Refining a nanobody against a DUF1492 domain-containing protein

The starting design is a 123-residue nanobody that lays its three binding loops, CDR1, CDR2 and CDR3, against a helical surface of a DUF1492 domain-containing protein. All structures and binding outcomes here are computed, and none has been measured.

Target sequence: MRFHWLKDYQELDEQILYLKWNLNKSKLELNRWVCGDLANVRIEKNSRTSSLEENIQKIENELELLIEQKEEMLLLIDSFSGIDNQIVKMKYVDQMSLEDIAESVGYSSSYVRQRHAEIRKTLNFLDEYEHRQADRLKKENEIDFYNSEKYKEQLSLF

Starting nanobody: QVQLQESGGGLVQAGDSLRLSCAASGRTFLLDAMGWFRQAPGKEREFVAASDYRTEYADSVKGRFTISRNNAKNTVYLQMNSLKPEDTAVYYCVASNFSARRLRERPNSTTYWGQGTQVTVSS

The predicted pose of the binder on its target:
């Protein structure tokens, strides 16, 4: 998972951006019913505002969970030190090419590629370790089932 | 990748107000929180305020300072009211992939810093 973590980080970040956009859209629509041009449409207002408020809360809950996951990955990046920390951050958070990273940090492309290969070996090791941990915890914990049901309910609203 | 440019600092009297601005440029789509730290002479940098989809304030400025954002301009503002001599510091704009809550706890290696703007509050 941490070797695929890089893909997961980008997809997680994109999902966070989508939920932020969707949250803003939902809040603007709610404002139309509460304060805006739809506020006087009496018959439909209470049903629409209750549904929108429920949807907004679900988006906010999902957003908080995804942001916490992203922050755990950023803390993992901080466990790398020196040039490796800079490479990991620039490659995976800033989405830079290894060539651009080398230019930015003032090292050869060959050196930066070497460090990146060592970083990937470390991430692969962590993926193998966490995969074994996840299999063990799956037998003792139903958090993944609860989260899956929560995400499925969220997706059905969009 | 991300550049931050502060403005609005200066010399004021106790009780006055100032408004700081900070504009982000570059790869701003990577940012979640923007905010402010400050460093008084001879002291460590300390958190002032930050905003993402919510706001966080240091206890020492709560009620006197207000953070706001214009996301379309990638700009954060700090309205500083009822300024006191102990507010004298260099104020640094920050931007981060961290949430405002996590930034309040501590910055990390994904935090971008501005050059700072001096705020001086005389009695």

Residues are numbered sequentially along each chain, not by an antibody scheme. In CDR3, Phe98 rests on target Glu71, Leu74 and Leu75, while the binder's Ser99 hydrogen bonds to that glutamate and its Arg102 forms a salt bridge with it. Tyr53 of CDR2 lies against target Ile67, and Asp32 of CDR1 pairs with target Lys20 and Lys70. Every substitution is in the nanobody, and each variant is compared with the template, the best design so far.

The first variant changes Arg102 to Ser and Ser109 to Tyr in CDR3. The arginine pairs with target Glu71, and the serine hydrogen bonds to target Asp78 and Lys89. Predicted affinity rises, and this becomes the template. Ser102 holds Glu71 through a hydrogen bond, Tyr109 leans on target Leu75, and binder Arg101 gains a salt bridge to target Glu64. Covering a leucine with an aromatic ring may help, but neither substitution is tested alone.

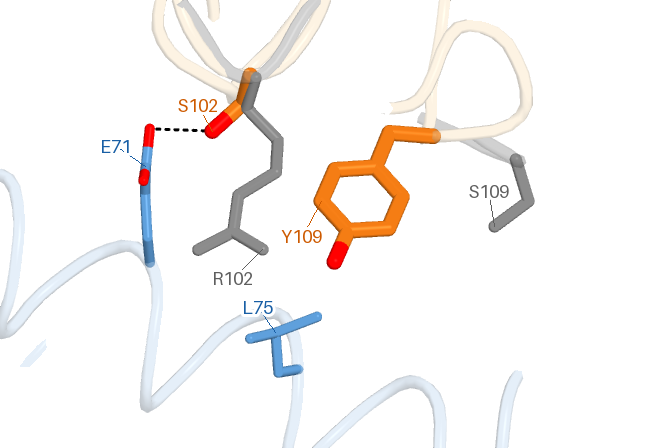
Arg102 to Ser and Ser109 to Tyr in the new pose, with old side chains gray, new ones orange, and target Glu71 and Leu75 blue. Dashes in these pictures mark polar contacts in a single prediction; only those that persist from model to model count as bonds in the text.

Next come Phe98 to Leu and Tyr109 to Asp. Both rings touch target Leu75, and the phenylalanine also covers Glu71 and Leu74. The predicted effect is strongly negative, and the model cannot place the nanobody reliably. Removing both rings and bringing in a charge probably leaves the target's leucines poorly covered.

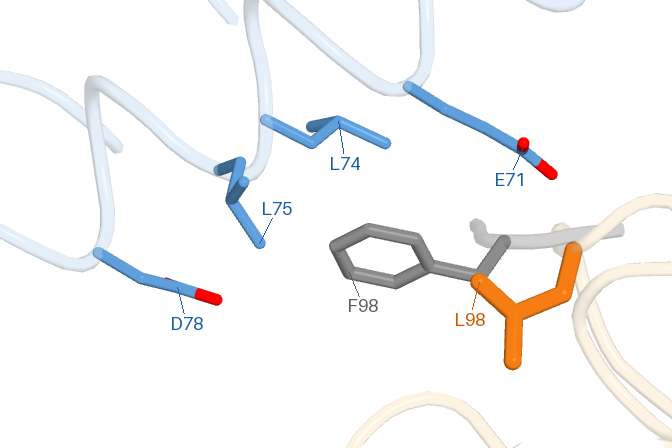
Phe98 to Leu beside target Glu71, Leu74, Leu75 and Asp78.

Phe98 to Glu alters the same ring, here with Thr110 to Ile at a CDR3 position that grazes target Asp78 and Lys89. By the model, this variant is less likely to bind. Its placement is uncertain, though a carboxylate seems a poor partner for leucines flanked by acidic residues.

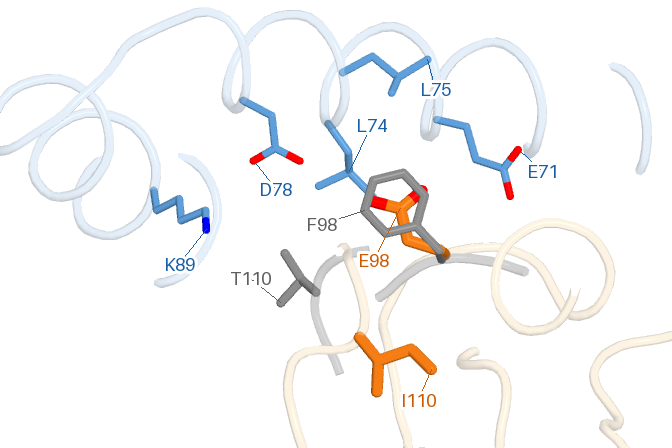
Phe98 to Glu and Thr110 to Ile on the template's pose, near target Glu71, Leu74, Leu75, Asp78 and Lys89.

Another variant combines Arg54 to Tyr with Ser99 to His. The arginine, in CDR2, just reaches target Glu60 and Glu64, while the serine bonds to target Glu71 through both backbone and side chain. Predicted affinity falls sharply, and no dependable pose emerges. Lost positive charge or crowding at Glu71 could each be responsible.

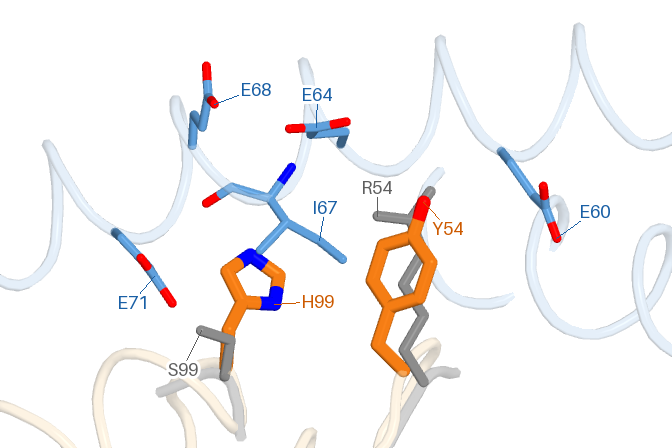
Arg54 to Tyr and Ser99 to His on the template's pose, near target Glu60, Glu64 and Glu71.

Arg54 to Trp changes only the residue at the edge of target Glu60 and Glu64. It is predicted to be very harmful, leaving the binding position unresolved. Charges attract over a distance, so the arginine may contribute more than its faint contact suggests.

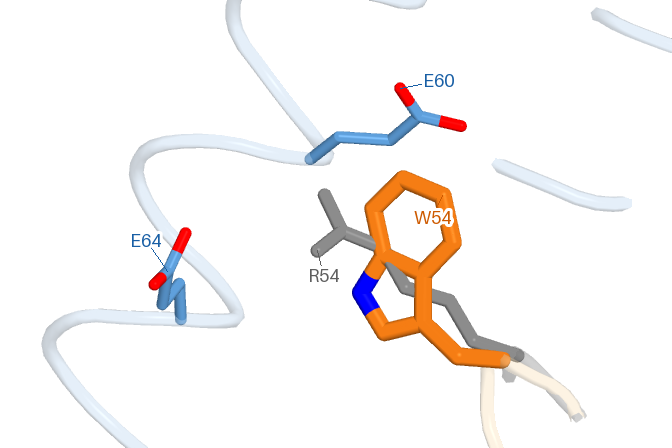
Arg54 to Trp on the template's pose, beside target Glu60 and Glu64.

Phe98 to Arg puts a positive side chain where the ring meets target Glu71, Leu74 and Leu75. The predicted effect is negative, with no trustworthy pose. Arginine could in principle pair with the glutamate, but nonpolar contact with the leucines appears to matter more.

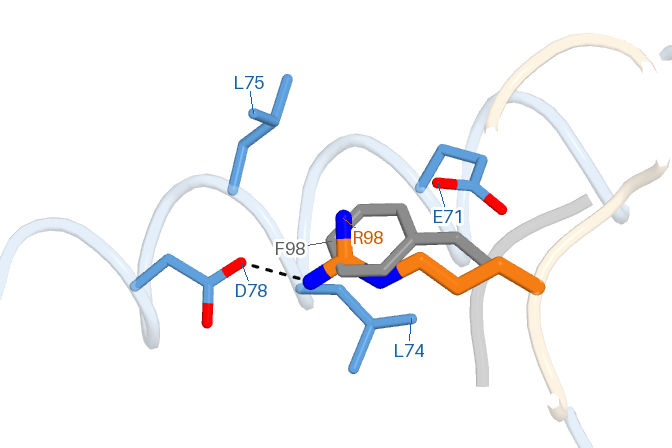
Phe98 to Arg facing target Glu71, Leu74, Leu75 and Asp78.

In CDR1, Leu31 to Ser replaces a residue with no consistent hold on the target. The substitution is predicted to be helpful and joins the template. Ser31 hydrogen bonds to target Asp13, and its backbone bonds to target Lys20. A small polar group plausibly suits these charged neighbors better than leucine does.

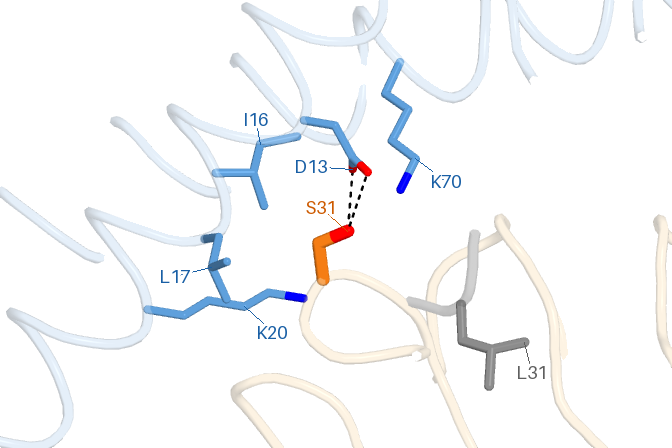
Leu31 to Ser in the new pose, near target Asp13, Leu17 and Lys20.

Leu30 to Gly in CDR1 is paired with Tyr57 to Ile in CDR2. The leucine brushes target Leu17 and Lys20, and the tyrosine makes no lasting contact. Predicted affinity drops steeply. Neither new residue engages the target, and binder Ser31 settles against target Lys20 but loses its bond to Asp13. Glycine may loosen the loop, although the isoleucine could also act indirectly.

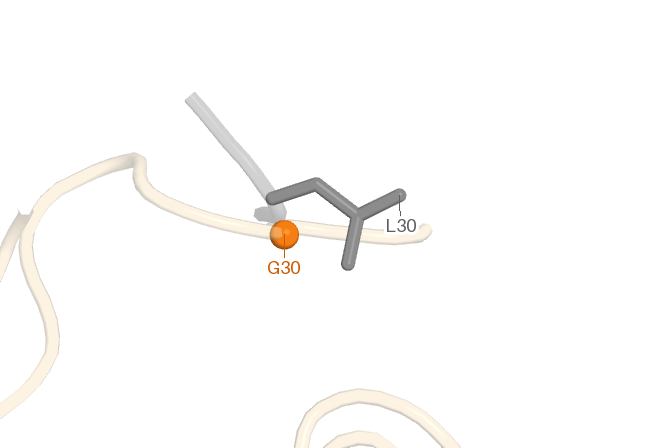
Leu30 to Gly in the new pose, with no target residue close enough to draw.

Asp32 to Lys comes with Phe98 to Ala. The aspartate pairs with target Lys70 but sits near the like charge of target Asp13, and the ring covers target Glu71, Leu74 and Leu75. The model finds this variant far less likely to bind and gives it no clear placement. Losing the ring is a plausible cause, and the new lysine might also repel Lys70.

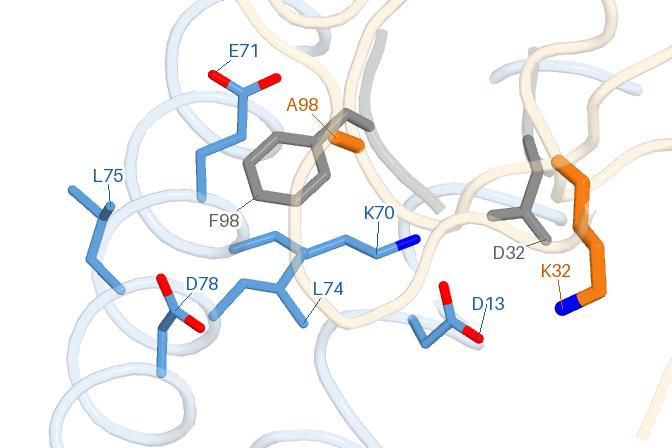
Asp32 to Lys and Phe98 to Ala near target Asp13, Lys70, Glu71, Leu74 and Leu75.

Leu30 to Gly now appears alone, removing the side chain that skims target Leu17 and Lys20. Predicted affinity falls. Glycine keeps similarly faint contact, so the contacts do not explain the loss; added loop flexibility is one possibility.

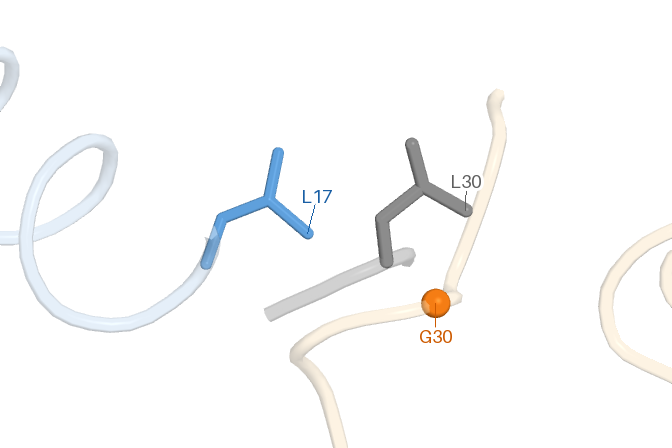
Leu30 to Gly beside target Leu17.

Leu30 to Trp enlarges that same lightly touching residue, while Ser102 to Ile replaces a hydrogen bond partner of target Glu71. Together they have a strongly negative predicted effect, and the pose becomes uncertain. Tryptophan may be too bulky, and an isoleucine side chain cannot hydrogen bond.

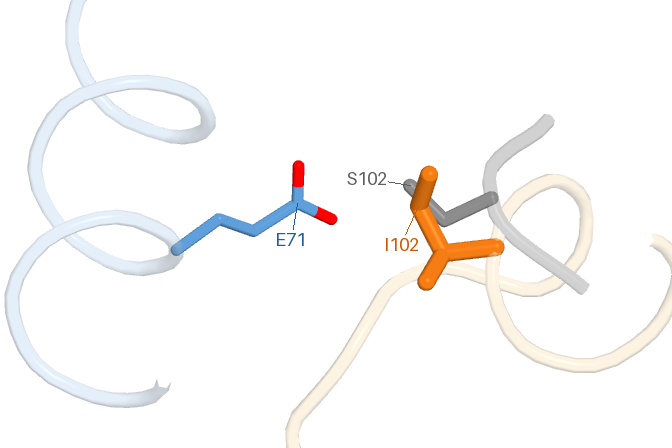
Ser102 to Ile beside target Glu71.

Asp32 to Tyr removes the charge near target Asp13 and Lys70, and Ser102 to Arg restores the original residue in place of the serine bonded to target Glu71. This variant is more likely to bind, by the model, and both substitutions are carried forward. Arg102 lies along Glu71 and forms a salt bridge with it, while Tyr32 has no stable contact. The pose shifts: binder Ser31 loses its hydrogen bonds, the backbone of binder Leu30 bonds to target Lys20, and binder Tyr109 bonds to the backbone of target Leu74. The gain could reflect the salt bridge, relief of repulsion from Asp13, or the new seating.

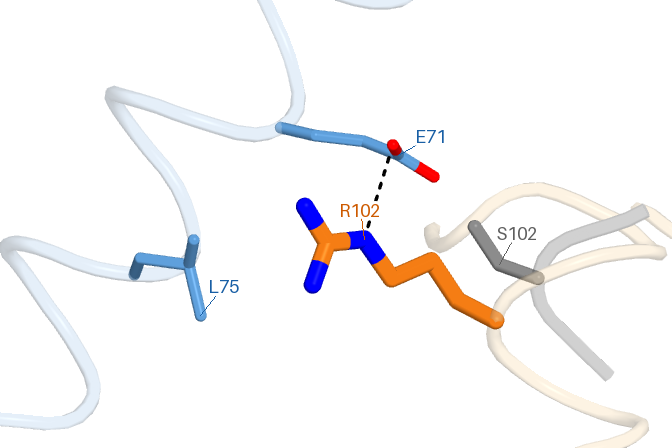
Ser102 to Arg beside target Glu71 and Leu75.

Tyr53 to Arg replaces the CDR2 ring that now lies across target Leu23, Glu60, Leu63 and Ile67. Predicted affinity falls a long way. The arginine forms a salt bridge with Glu60 and still meets Leu63, but gives up Leu23 and Ile67, and binder Tyr109 loses part of its hold. An ion pair apparently cannot repay the lost nonpolar packing.

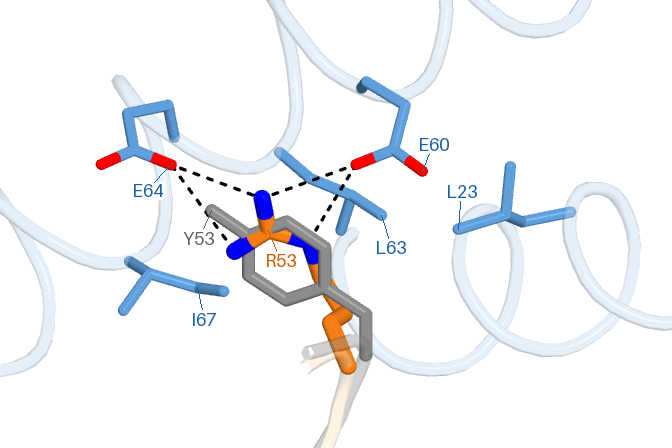
Tyr53 to Arg among target Leu23, Glu60, Leu63, Glu64 and Ile67.

Leu30 to Phe is combined with Ser99 to Ile. In this template the leucine nestles against target Leu17 and Trp21, and the serine still bonds to target Glu71. The pair is predicted to be very harmful, and no reliable arrangement is found. Either larger side chain might crowd its site, and isoleucine lacks the hydroxyl that serves Glu71.

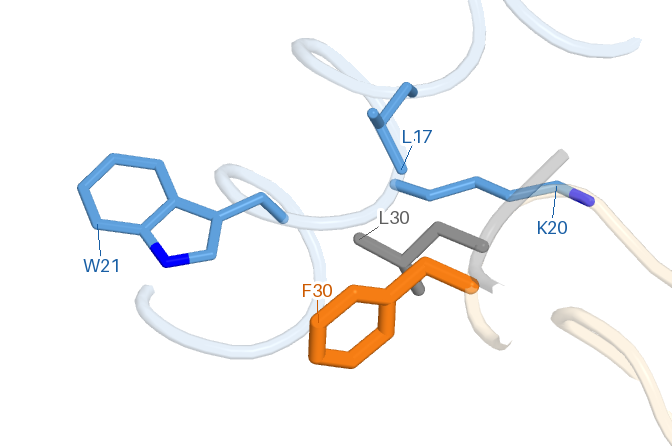
Leu30 to Phe near target Leu17, Lys20 and Trp21.

Phe98 to Trp enlarges the ring over target Glu71, Leu74 and Leu75, while Tyr109 to Ser removes one spanning target Ile77, Asp78, Asn85 and Lys89. The predicted effect is negative. Tryptophan keeps the same partners, but serine offers only a hydrogen bond to Asp78. Lost tyrosine packing may outweigh gains elsewhere, including a salt bridge from binder Arg54 to target Glu64, though tryptophan could share the blame.

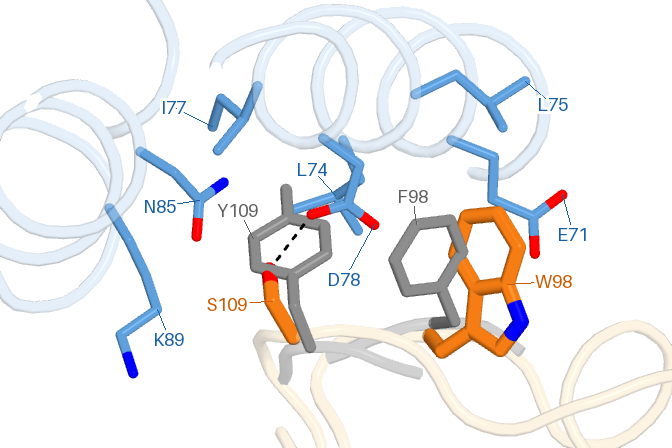
Phe98 to Trp and Tyr109 to Ser near target Leu74, Leu75, Ile77, Asp78 and Lys89.

Ser31 to Arg accompanies Arg102 to Ile. The serine now only grazes target Asp13, Leu17, Lys20 and Lys70, whereas the arginine pairs with target Glu71. Binding becomes much less likely in the model. Arg31 forms salt bridges with target Asp13 and Glu14, but Ile102 merely rests on Glu71, and binder Leu30 and Tyr109 lose their hydrogen bonds. The new ion pairs seem unable to offset those losses.

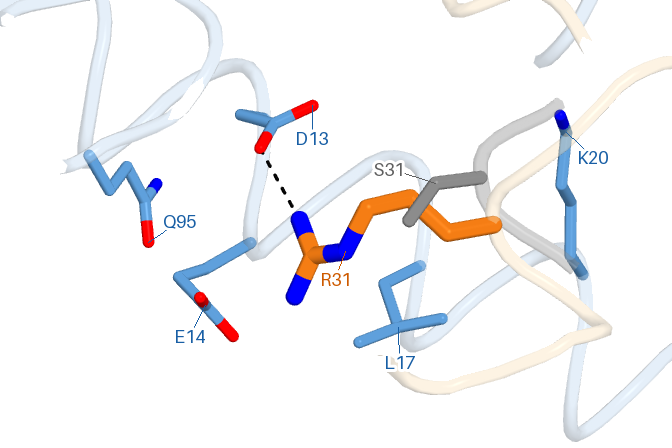
Ser31 to Arg near target Asp13, Glu14, Leu17 and Lys20.

Arg54 to Asn puts a small, neutral, polar residue at the fringe of target Glu60 and Glu64. Predicted affinity falls sharply, with no settled pose. Since asparagine and tryptophan each do poorly alone, lost charge is a better explanation than excess bulk.

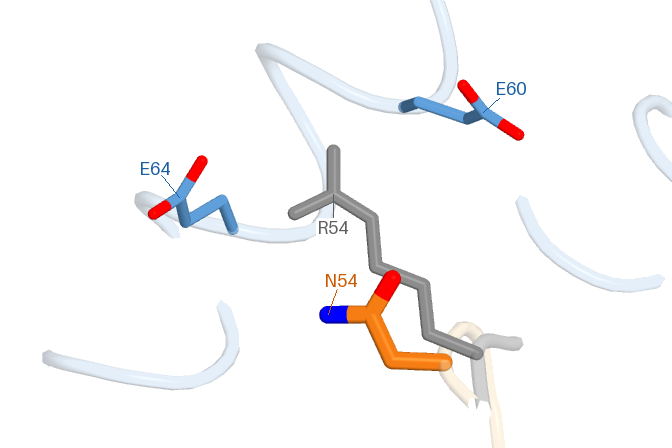
Arg54 to Asn on the template's pose, beside target Glu60 and Glu64.

Ser31 to Leu is joined with Phe98 to Trp, changing the light contact around target Asp13 and the ring over target Leu74 and Leu75. The combination is predicted to be harmful. Leu31 presses against target Asp13, Ile16 and Leu17, and Trp98 retains its partners, yet binder Leu30 and Tyr109 again lose their hydrogen bonds. The larger residues may fit locally while disturbing the rest of the interface.

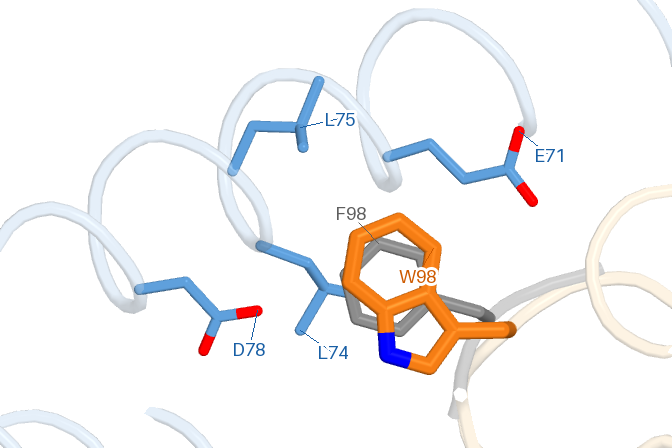
Phe98 to Trp beside target Glu71, Leu74, Leu75 and Asp78.

The best design overall is the template produced by Asp32 to Tyr and Ser102 to Arg. With position 102 restored, it differs from the start by Leu31 to Ser, Asp32 to Tyr and Ser109 to Tyr. The model is confident in its interface and finds it far more likely to bind than the starting design.

Final nanobody: QVQLQESGGGLVQAGDSLRLSCAASGRTFLSYAMGWFRQAPGKEREFVAASDYRTEYADSVKGRFTISRNNAKNTVYLQMNSLKPEDTAVYYCVASNFSARRLRERPNYTTYWGQGTQVTVSS

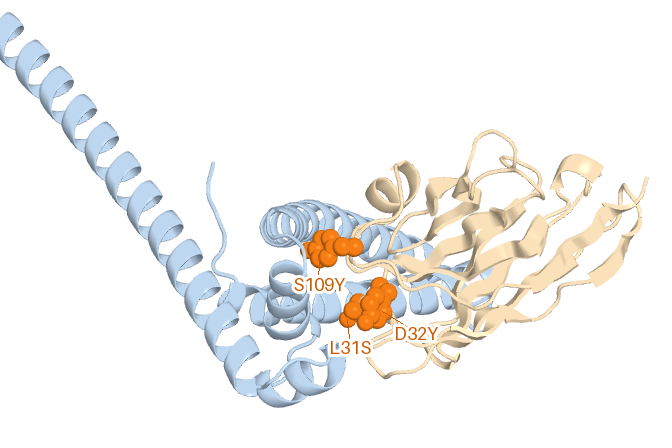
The final complex, with the target pale blue, the binder pale orange and side chains that differ from the start as orange spheres.

The predictions favor a binder that covers the nonpolar patches of these helices with aromatic rings: Phe98 on target Leu74 and Leu75, Tyr53 on target Leu23, Leu63 and Ile67, and Tyr109 around target Ile77. Binder Leu30 supplies a medium-sized nonpolar side chain for target Leu17 and Trp21. The acidic parts of the surface favor hydrogen bond donors and positive charge, with binder Ser99 and Arg102 at target Glu71, and binder Arg54 near target Glu60 and Glu64. In CDR1, small polar serine is favored at position 31, and neutral tyrosine is accepted at 32, though its own benefit is not isolated.

The predictions argue against charged replacements for the binder's Phe98 or Tyr53, neutral replacements for Arg54, and glycine at position 30. Paired substitutions also cast doubt on larger residues at binder positions 30, 31, 98 and 99, and on isoleucine at 102. A new salt bridge or extra packing is not favored here when it comes at the cost of established contacts across the loops.